# Refining a minibinder against a cyclophilin-like domain

The starting design is a helical minibinder of 69 residues that sits against the strands and loops of its target, a cyclophilin-like domain-containing protein.

Target: MELRLTIGDTVLTGSLVDNTTSHDFRALLPLTVTLRDYEETEKVCDLPRRLSTDDASTGLNPEVGDITYYAPWGNLAIFYRDFDYASGLVKLGHIDSGIRLFENATEEFTVTIDLVDEPTS

Starting design: MLSEREIIYKAFVATMEKMLEFSTEEEKELYELVKEKGNPTDEEFALMKKVIKVNAIGFRMELKKVLEQ

Computed backbone of the complex, before any changes:
Amino acid sequence: MELRLTIGDTVLTGSLVDNTTSHDFRALLPLTVTLRDYEETEKVCDLPRRLSTDDASTGLNPEVGDITYYAPWGNLAIFYRDFDYASGLVKLGHIDSGIRLFENATEEFTVTIDLVDEPTS
Amino acid sequence: MLSEREIIYKAFVATMEKMLEFSTEEEKELYELVKEKGNPTDEEFALMKKVIKVNAIGFRMELKKVLEQ
């Protein structure tokens, strides 16, 4: 399942993994959010509701490009640096390329996230 | 003025309150024990530090709140 992330004129692509939480996240799309920096490792935003984690493993070592859900706080977190193991994280997907845009952003920015299912021309 | 130890304790308790359903039974037991007492022993504090390592993201969020009070 492919994602499209649009930031102004820039379009990045990513993918969703196959778990209960990623499916629930997909149901929120299209989604427009404002990402803010957290501790120089990740960009975060709130979501309109909490996601189901019934079936998903919670806890992982984030890697550069990972799109995650931080279940105890209910926020989206996109990592642009590796991080130590963290309980409560659920992997939703991964950004294929362009993650350095996130690392280089010093201010908040708006992202529109949607699915790349069919040509929309 | 809060000591470093008390700052860490407050942030730990606040962190674990959000983490309970994602925690092991040992972690829950430690949380309940230190929450009730309010002043962990050196042994309890060392155990808290181990739990903090795997909850570092949430702990840092709560630590900032404690420090900003």

Binder helix 3 lies across an aromatic surface, with Ile57 among target Tyr70, Phe79, Phe83 and Leu89, and its backbone hydrogen-bonds to target Tyr38, Tyr70 and Ser87. Helix 1 and the following loop cover target Pro72 and Trp73.

All structures and effects on binding here are computed, not measured. Each round alters the template, meaning the best design so far.

## Round 1: T15G and R60I

Binder Thr15 in helix 1 grazes target Trp73, and Arg60 in helix 3 grazes target Tyr38 and Phe83. Replacing both is predicted to be very harmful. The variant has no reliable placement on the target. Glycine may destabilize helix 1, and isoleucine removes a charge near target Glu39, but their effects cannot be separated.

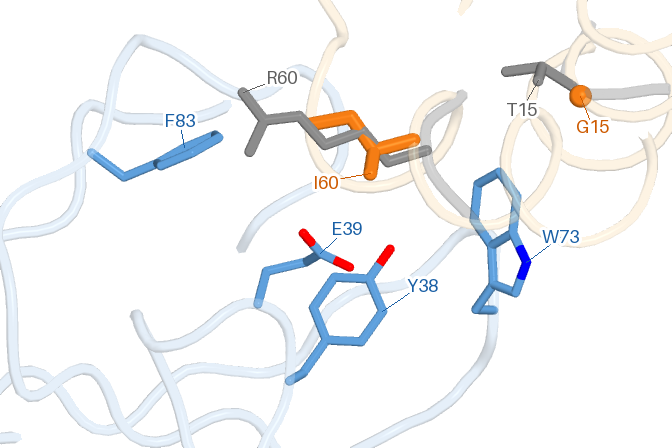
R60I and T15G are shown with target Tyr38, Glu39, Trp73 and Phe83, with old side chains gray, new ones orange and target residues blue. Here and below, any dashes link polar atoms that lie close in one sampled model; the text counts only contacts that most of the models share.

## Round 2: A46E and A56P

In binder helix 3, Ala46 has no lasting contact, while Ala56 brushes target Phe83. The variant underperforms in silico. Pro56 rests against Phe83, but binder Val54 loses its backbone-to-backbone hydrogen bond with target Ser87. Proline, which lacks an amide hydrogen, may distort the helix.

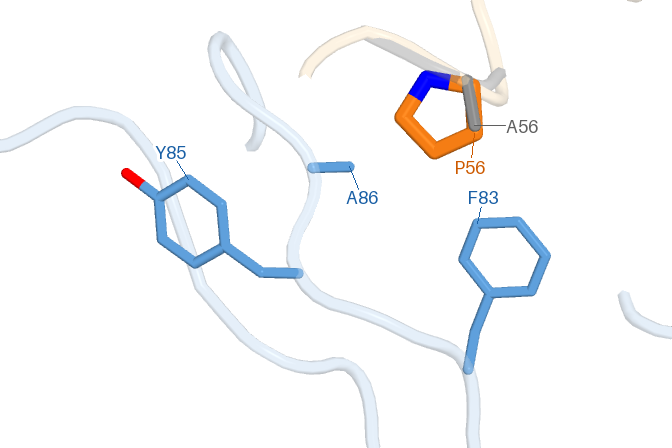
A56P is shown with target Phe83, Tyr85 and Ala86.

## Round 3: K53Y and R60E

Lys53 in binder helix 3 lightly touches target Tyr85, as Arg60 does target Tyr38 and Phe83. Predicted binding is greatly reduced, and no dependable bound structure emerges. Both changes remove positive charge, which may suit the surroundings of target Glu39 and Asp84 poorly.

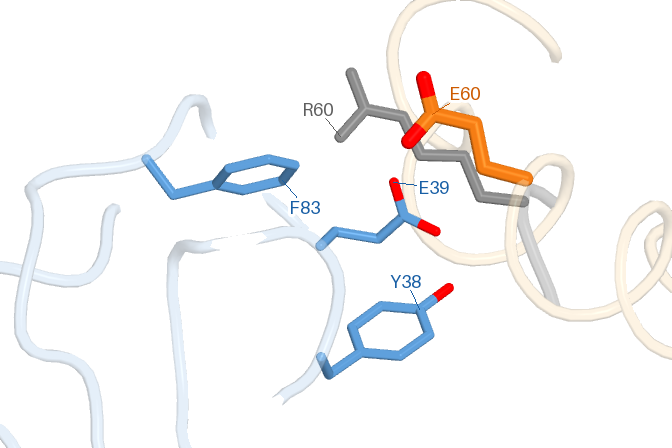
R60E, overlaid on the template's pose, is shown with target Tyr38, Glu39 and Phe83.

## Round 4: T15V and K64I

Binder Thr15 skims target Trp73, while Lys64 in helix 3 has no regular partner. This variant is expected to be a much weaker binder. Its position is uncertain, so contacts cannot explain the loss, although both changes trade polar groups for hydrocarbon.

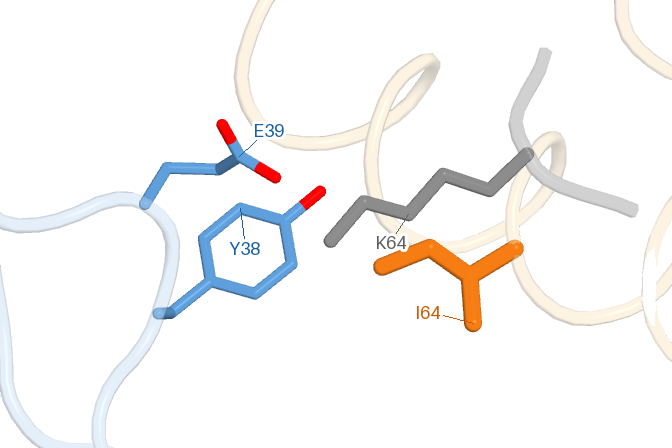
K64I is shown with target Tyr38 and Glu39.

## Round 5: E25D and A56E

Glu25 in binder helix 2 makes no sustained contact, and Ala56 just reaches target Phe83. The pair is predicted to be helpful, and both changes enter the template. Glu56 only grazes target Tyr38, while binder Ile57 shifts its packing from target Phe79 to Tyr38. The helix may settle differently, but the contacts give no clear explanation.

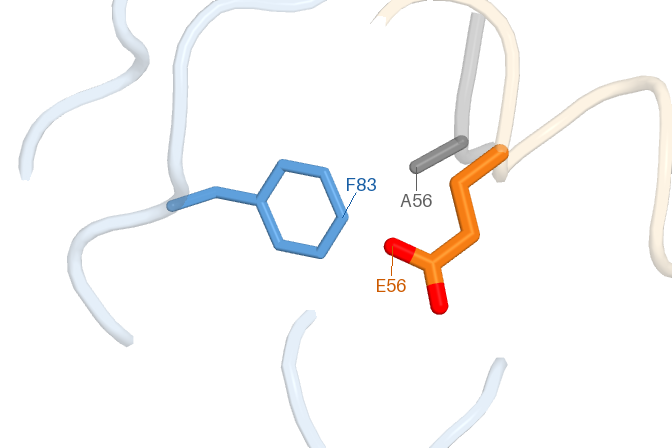
A56E is shown with target Phe83.

## Round 6: F22M and V54K

Binder loop residue Phe22 covers target Ala71, Pro72 and Gly88. Val54, in helix 3, lies against target Tyr85 and hydrogen-bonds to the Ser87 backbone. The variant underperforms badly in silico. Met22 loses Ala71, and Lys54 retains only a faint touch on Ser87. Lost packing at either site, or the missing hydrogen bond, could be responsible.

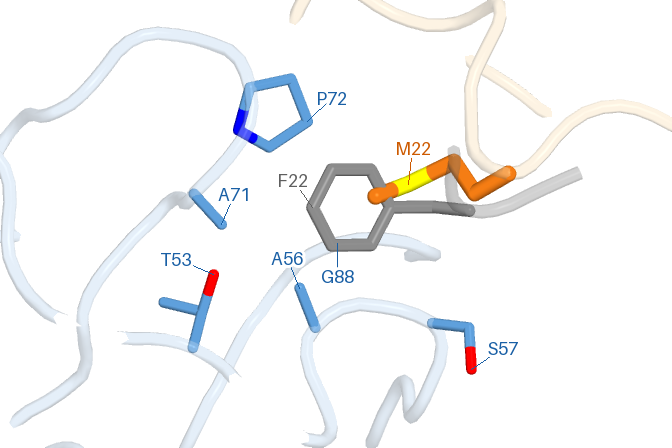
F22M is shown with target residues including Ala71, Pro72 and Gly88.

## Round 7: K18Q

Lys18 in binder helix 1 leans on target Trp73. Predicted binding is essentially unchanged, and the template keeps lysine. Gln18 meets the same ring, suggesting that the charge is dispensable. Binder Thr15 and Glu62 lose their Trp73 contacts without evident cost.

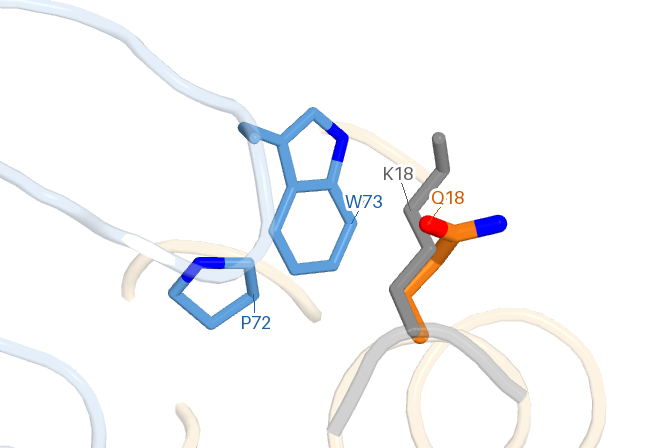
K18Q is shown with target Pro72 and Trp73.

## Round 8: M19T and V54T

Met19 in binder helix 1 spans target Pro72, Trp73 and Ser87, while Val54 engages target Tyr85 and Ser87. Together the changes are predicted to be harmful. Thr54 preserves valine's contacts, but Thr19 no longer reaches Ser87, and binder Thr15 leaves Trp73. Shorter reach at 19 or added polarity at 54 may account for the loss.

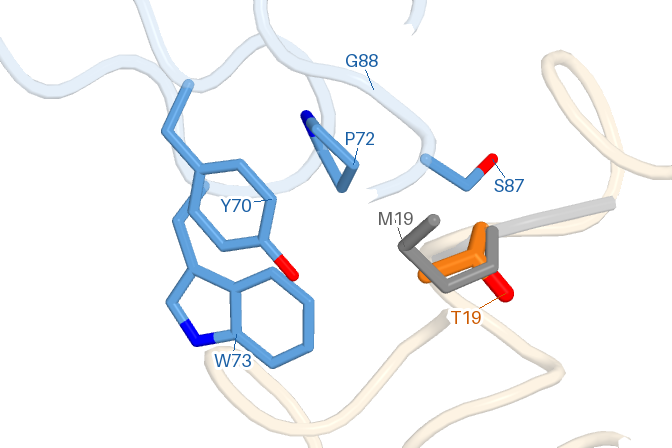
M19T is shown with target Tyr70, Pro72, Trp73, Ser87 and Gly88.

## Round 9: I57R

Binder Ile57 nestles among target Tyr38, Tyr70 and Phe83, its backbone hydrogen-bonded to Tyr38. With arginine, predicted binding is sharply reduced. The model cannot place the variant reliably, probably because burying a charge among these rings is costly.

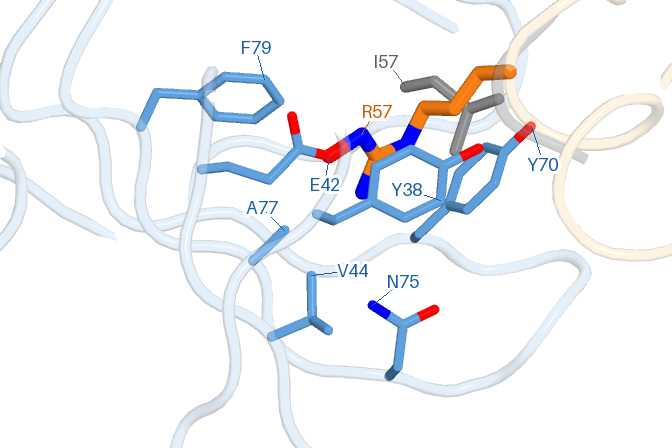
I57R is shown with target residues including Tyr38, Glu42, Tyr70 and Phe79.

## Round 10: M1G and M61S

Binder Met1 has no persistent contact, whereas Met61 in helix 3 presses against target Tyr38, Tyr70 and Trp73. The variant outperforms the template in silico and replaces it. Ser61 gives up that packing but makes a backbone hydrogen bond to Tyr38, and binder Val54 gains one to target Ser87. Binder Thr15 and Glu62 lose contact with Trp73. A smaller residue at 61 may let the helix seat better, although Gly1, still without a partner, could also contribute.

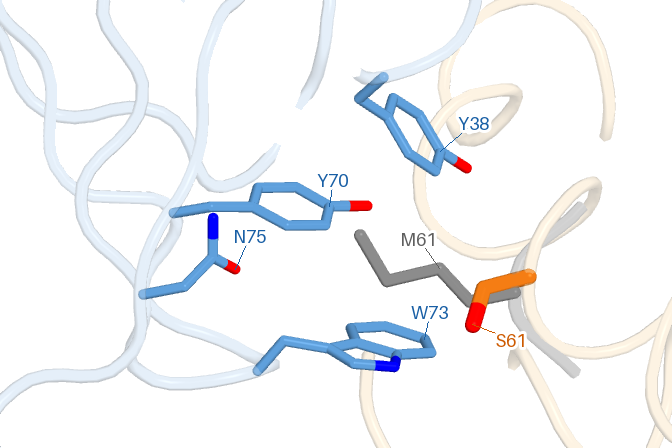
M61S is shown with target Tyr38, Tyr70, Trp73 and Asn75.

## Round 11: G58M

Gly58 in binder helix 3 offers only a backbone hydrogen bond to target Tyr70. Methionine improves predicted binding and is carried forward. Met58 keeps the bond and lies against target Trp73, which binder Ile57 and Ser61 now also touch. Binder Lys18 and Met19 release that ring, and Ile57 stops packing against target Tyr38. The gain plausibly comes from covering the tryptophan and from methionine's greater preference for helices.

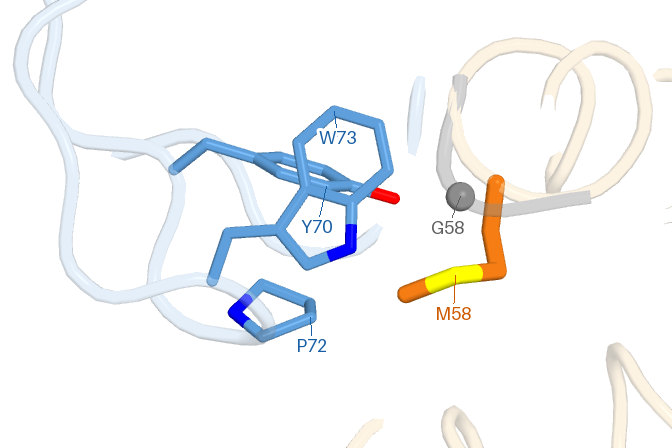
G58M is shown with target Tyr70, Pro72 and Trp73.

## Round 12: I57R

Binder Ile57 now contacts target Tyr70, Trp73, Phe83, Ala86 and Leu89, with its backbone bonded to Tyr38. In this setting, arginine is expected to give a far weaker binder. Arg57 forms a salt bridge with target Glu42, and binder Arg60 with target Glu39, but the backbone hydrogen bonds at binder positions 57, 58 and 61 disappear. The ion pairs apparently cannot repay the disrupted fit.

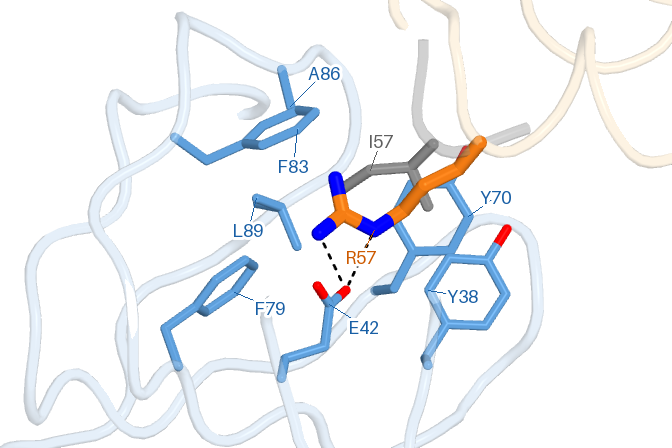
I57R is shown with target Tyr38, Glu42, Tyr70, Phe79, Phe83, Ala86 and Leu89.

## Round 13: I57F

Phenylalanine replaces binder Ile57 in the same pocket, between target Tyr70 and Phe83. Predicted binding is reduced. The ring adds packing with target Tyr38, Glu42 and Phe79, yet loses Leu89, and binder residues 57 and 61 lose their backbone bonds to Tyr38. Its bulk may push the helix out of hydrogen-bonding position.

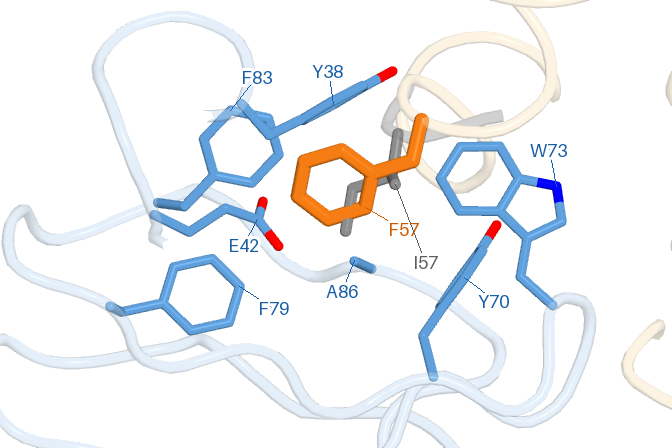
I57F is shown with target Tyr38, Glu42, Tyr70, Trp73, Phe79, Phe83 and Ala86.

## Round 14: R60H

Binder Arg60 lies along target Glu39 and Phe83. The change is predicted to be harmless, but brings no gain and is not retained. His60 keeps only the Glu39 contact. Because histidine is mostly neutral, a full positive charge seems unnecessary here.

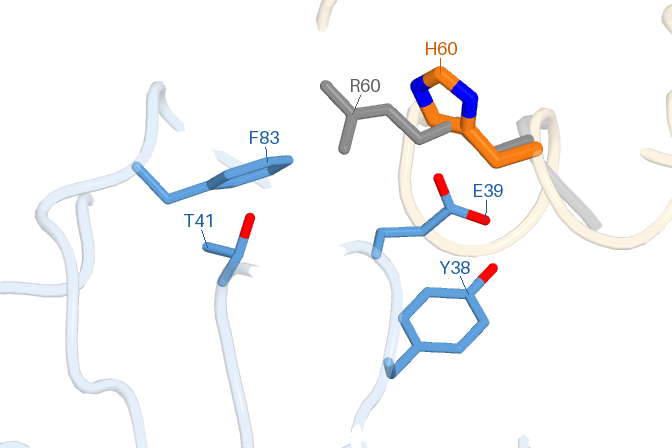
R60H is shown with target Tyr38, Glu39, Thr41 and Phe83.

## Round 15: S61D

Binder Ser61 touches target Trp73 and bonds through its backbone to target Tyr38. The variant roughly matches the template in silico, so serine stays. Asp61 preserves both interactions, suggesting that compactness matters more here than charge.

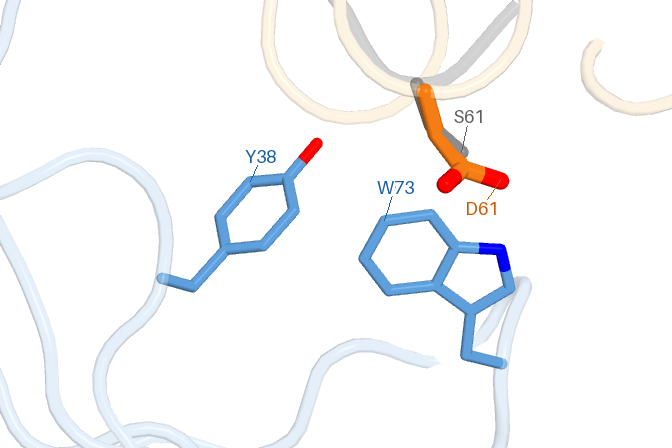
S61D is shown with target Tyr38 and Trp73.

## Round 16: K53G and V54L

Binder Lys53 now forms a salt bridge with target Asp84, while Val54 rests on target Tyr85 and hydrogen-bonds to Ser87. The variant is expected to be a weaker binder. Leu54 maintains valine's contacts, but Gly53 merely brushes Tyr85. The lost salt bridge and glycine's flexibility are plausible causes, though leucine may share the responsibility.

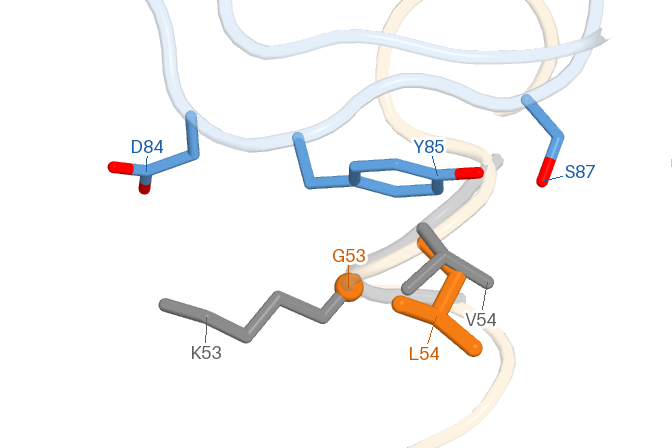
V54L and K53G are shown with target Asp84, Tyr85 and Ser87.

## The final design and what the target wants

The best design is the template from round 11, carrying M1G, E25D, A56E, G58M and M61S. It far outperforms the starting design in silico, and its interface is modelled with confidence.

Final design: GLSEREIIYKAFVATMEKMLEFSTDEEKELYELVKEKGNPTDEEFALMKKVIKVNEIMFRSELKKVLEQ

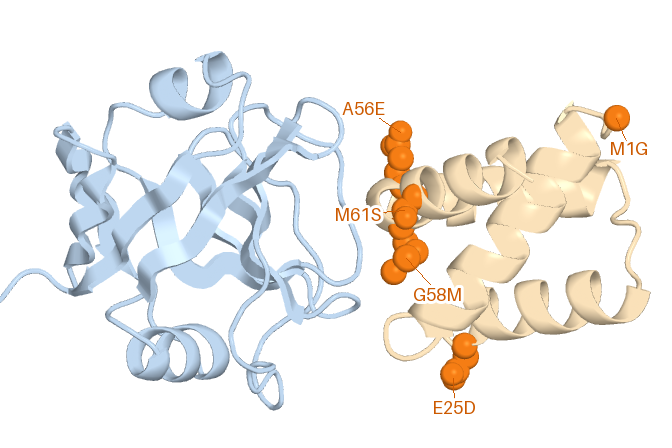
The final complex is shown with the target pale blue, the binder pale orange and side chains that differ from the start as orange spheres.

The predictions favor a binder whose helix 3 backbone hydrogen-bonds to target Tyr38, Tyr70 and Ser87. At its center, binder position 57 suits isoleucine better than a bulky ring or a buried charge. Methionine at 58 covers target Trp73, and 61 accommodates a compact serine or aspartate.

Evidence from paired changes supports keeping binder Val54 against target Tyr85, binder Met19 and Phe22 over target Pro72, and threonine at binder position 15. At the rim, binder Lys53 and Lys64 complement target Asp84 and Glu39, while binder position 60 accepts arginine or histidine.

The predictions disfavor variants that put glycine or proline into the contacting helices or strip several positive charges from the rim. Above all, they argue against gaining side-chain contacts at the expense of the backbone hydrogen bonds.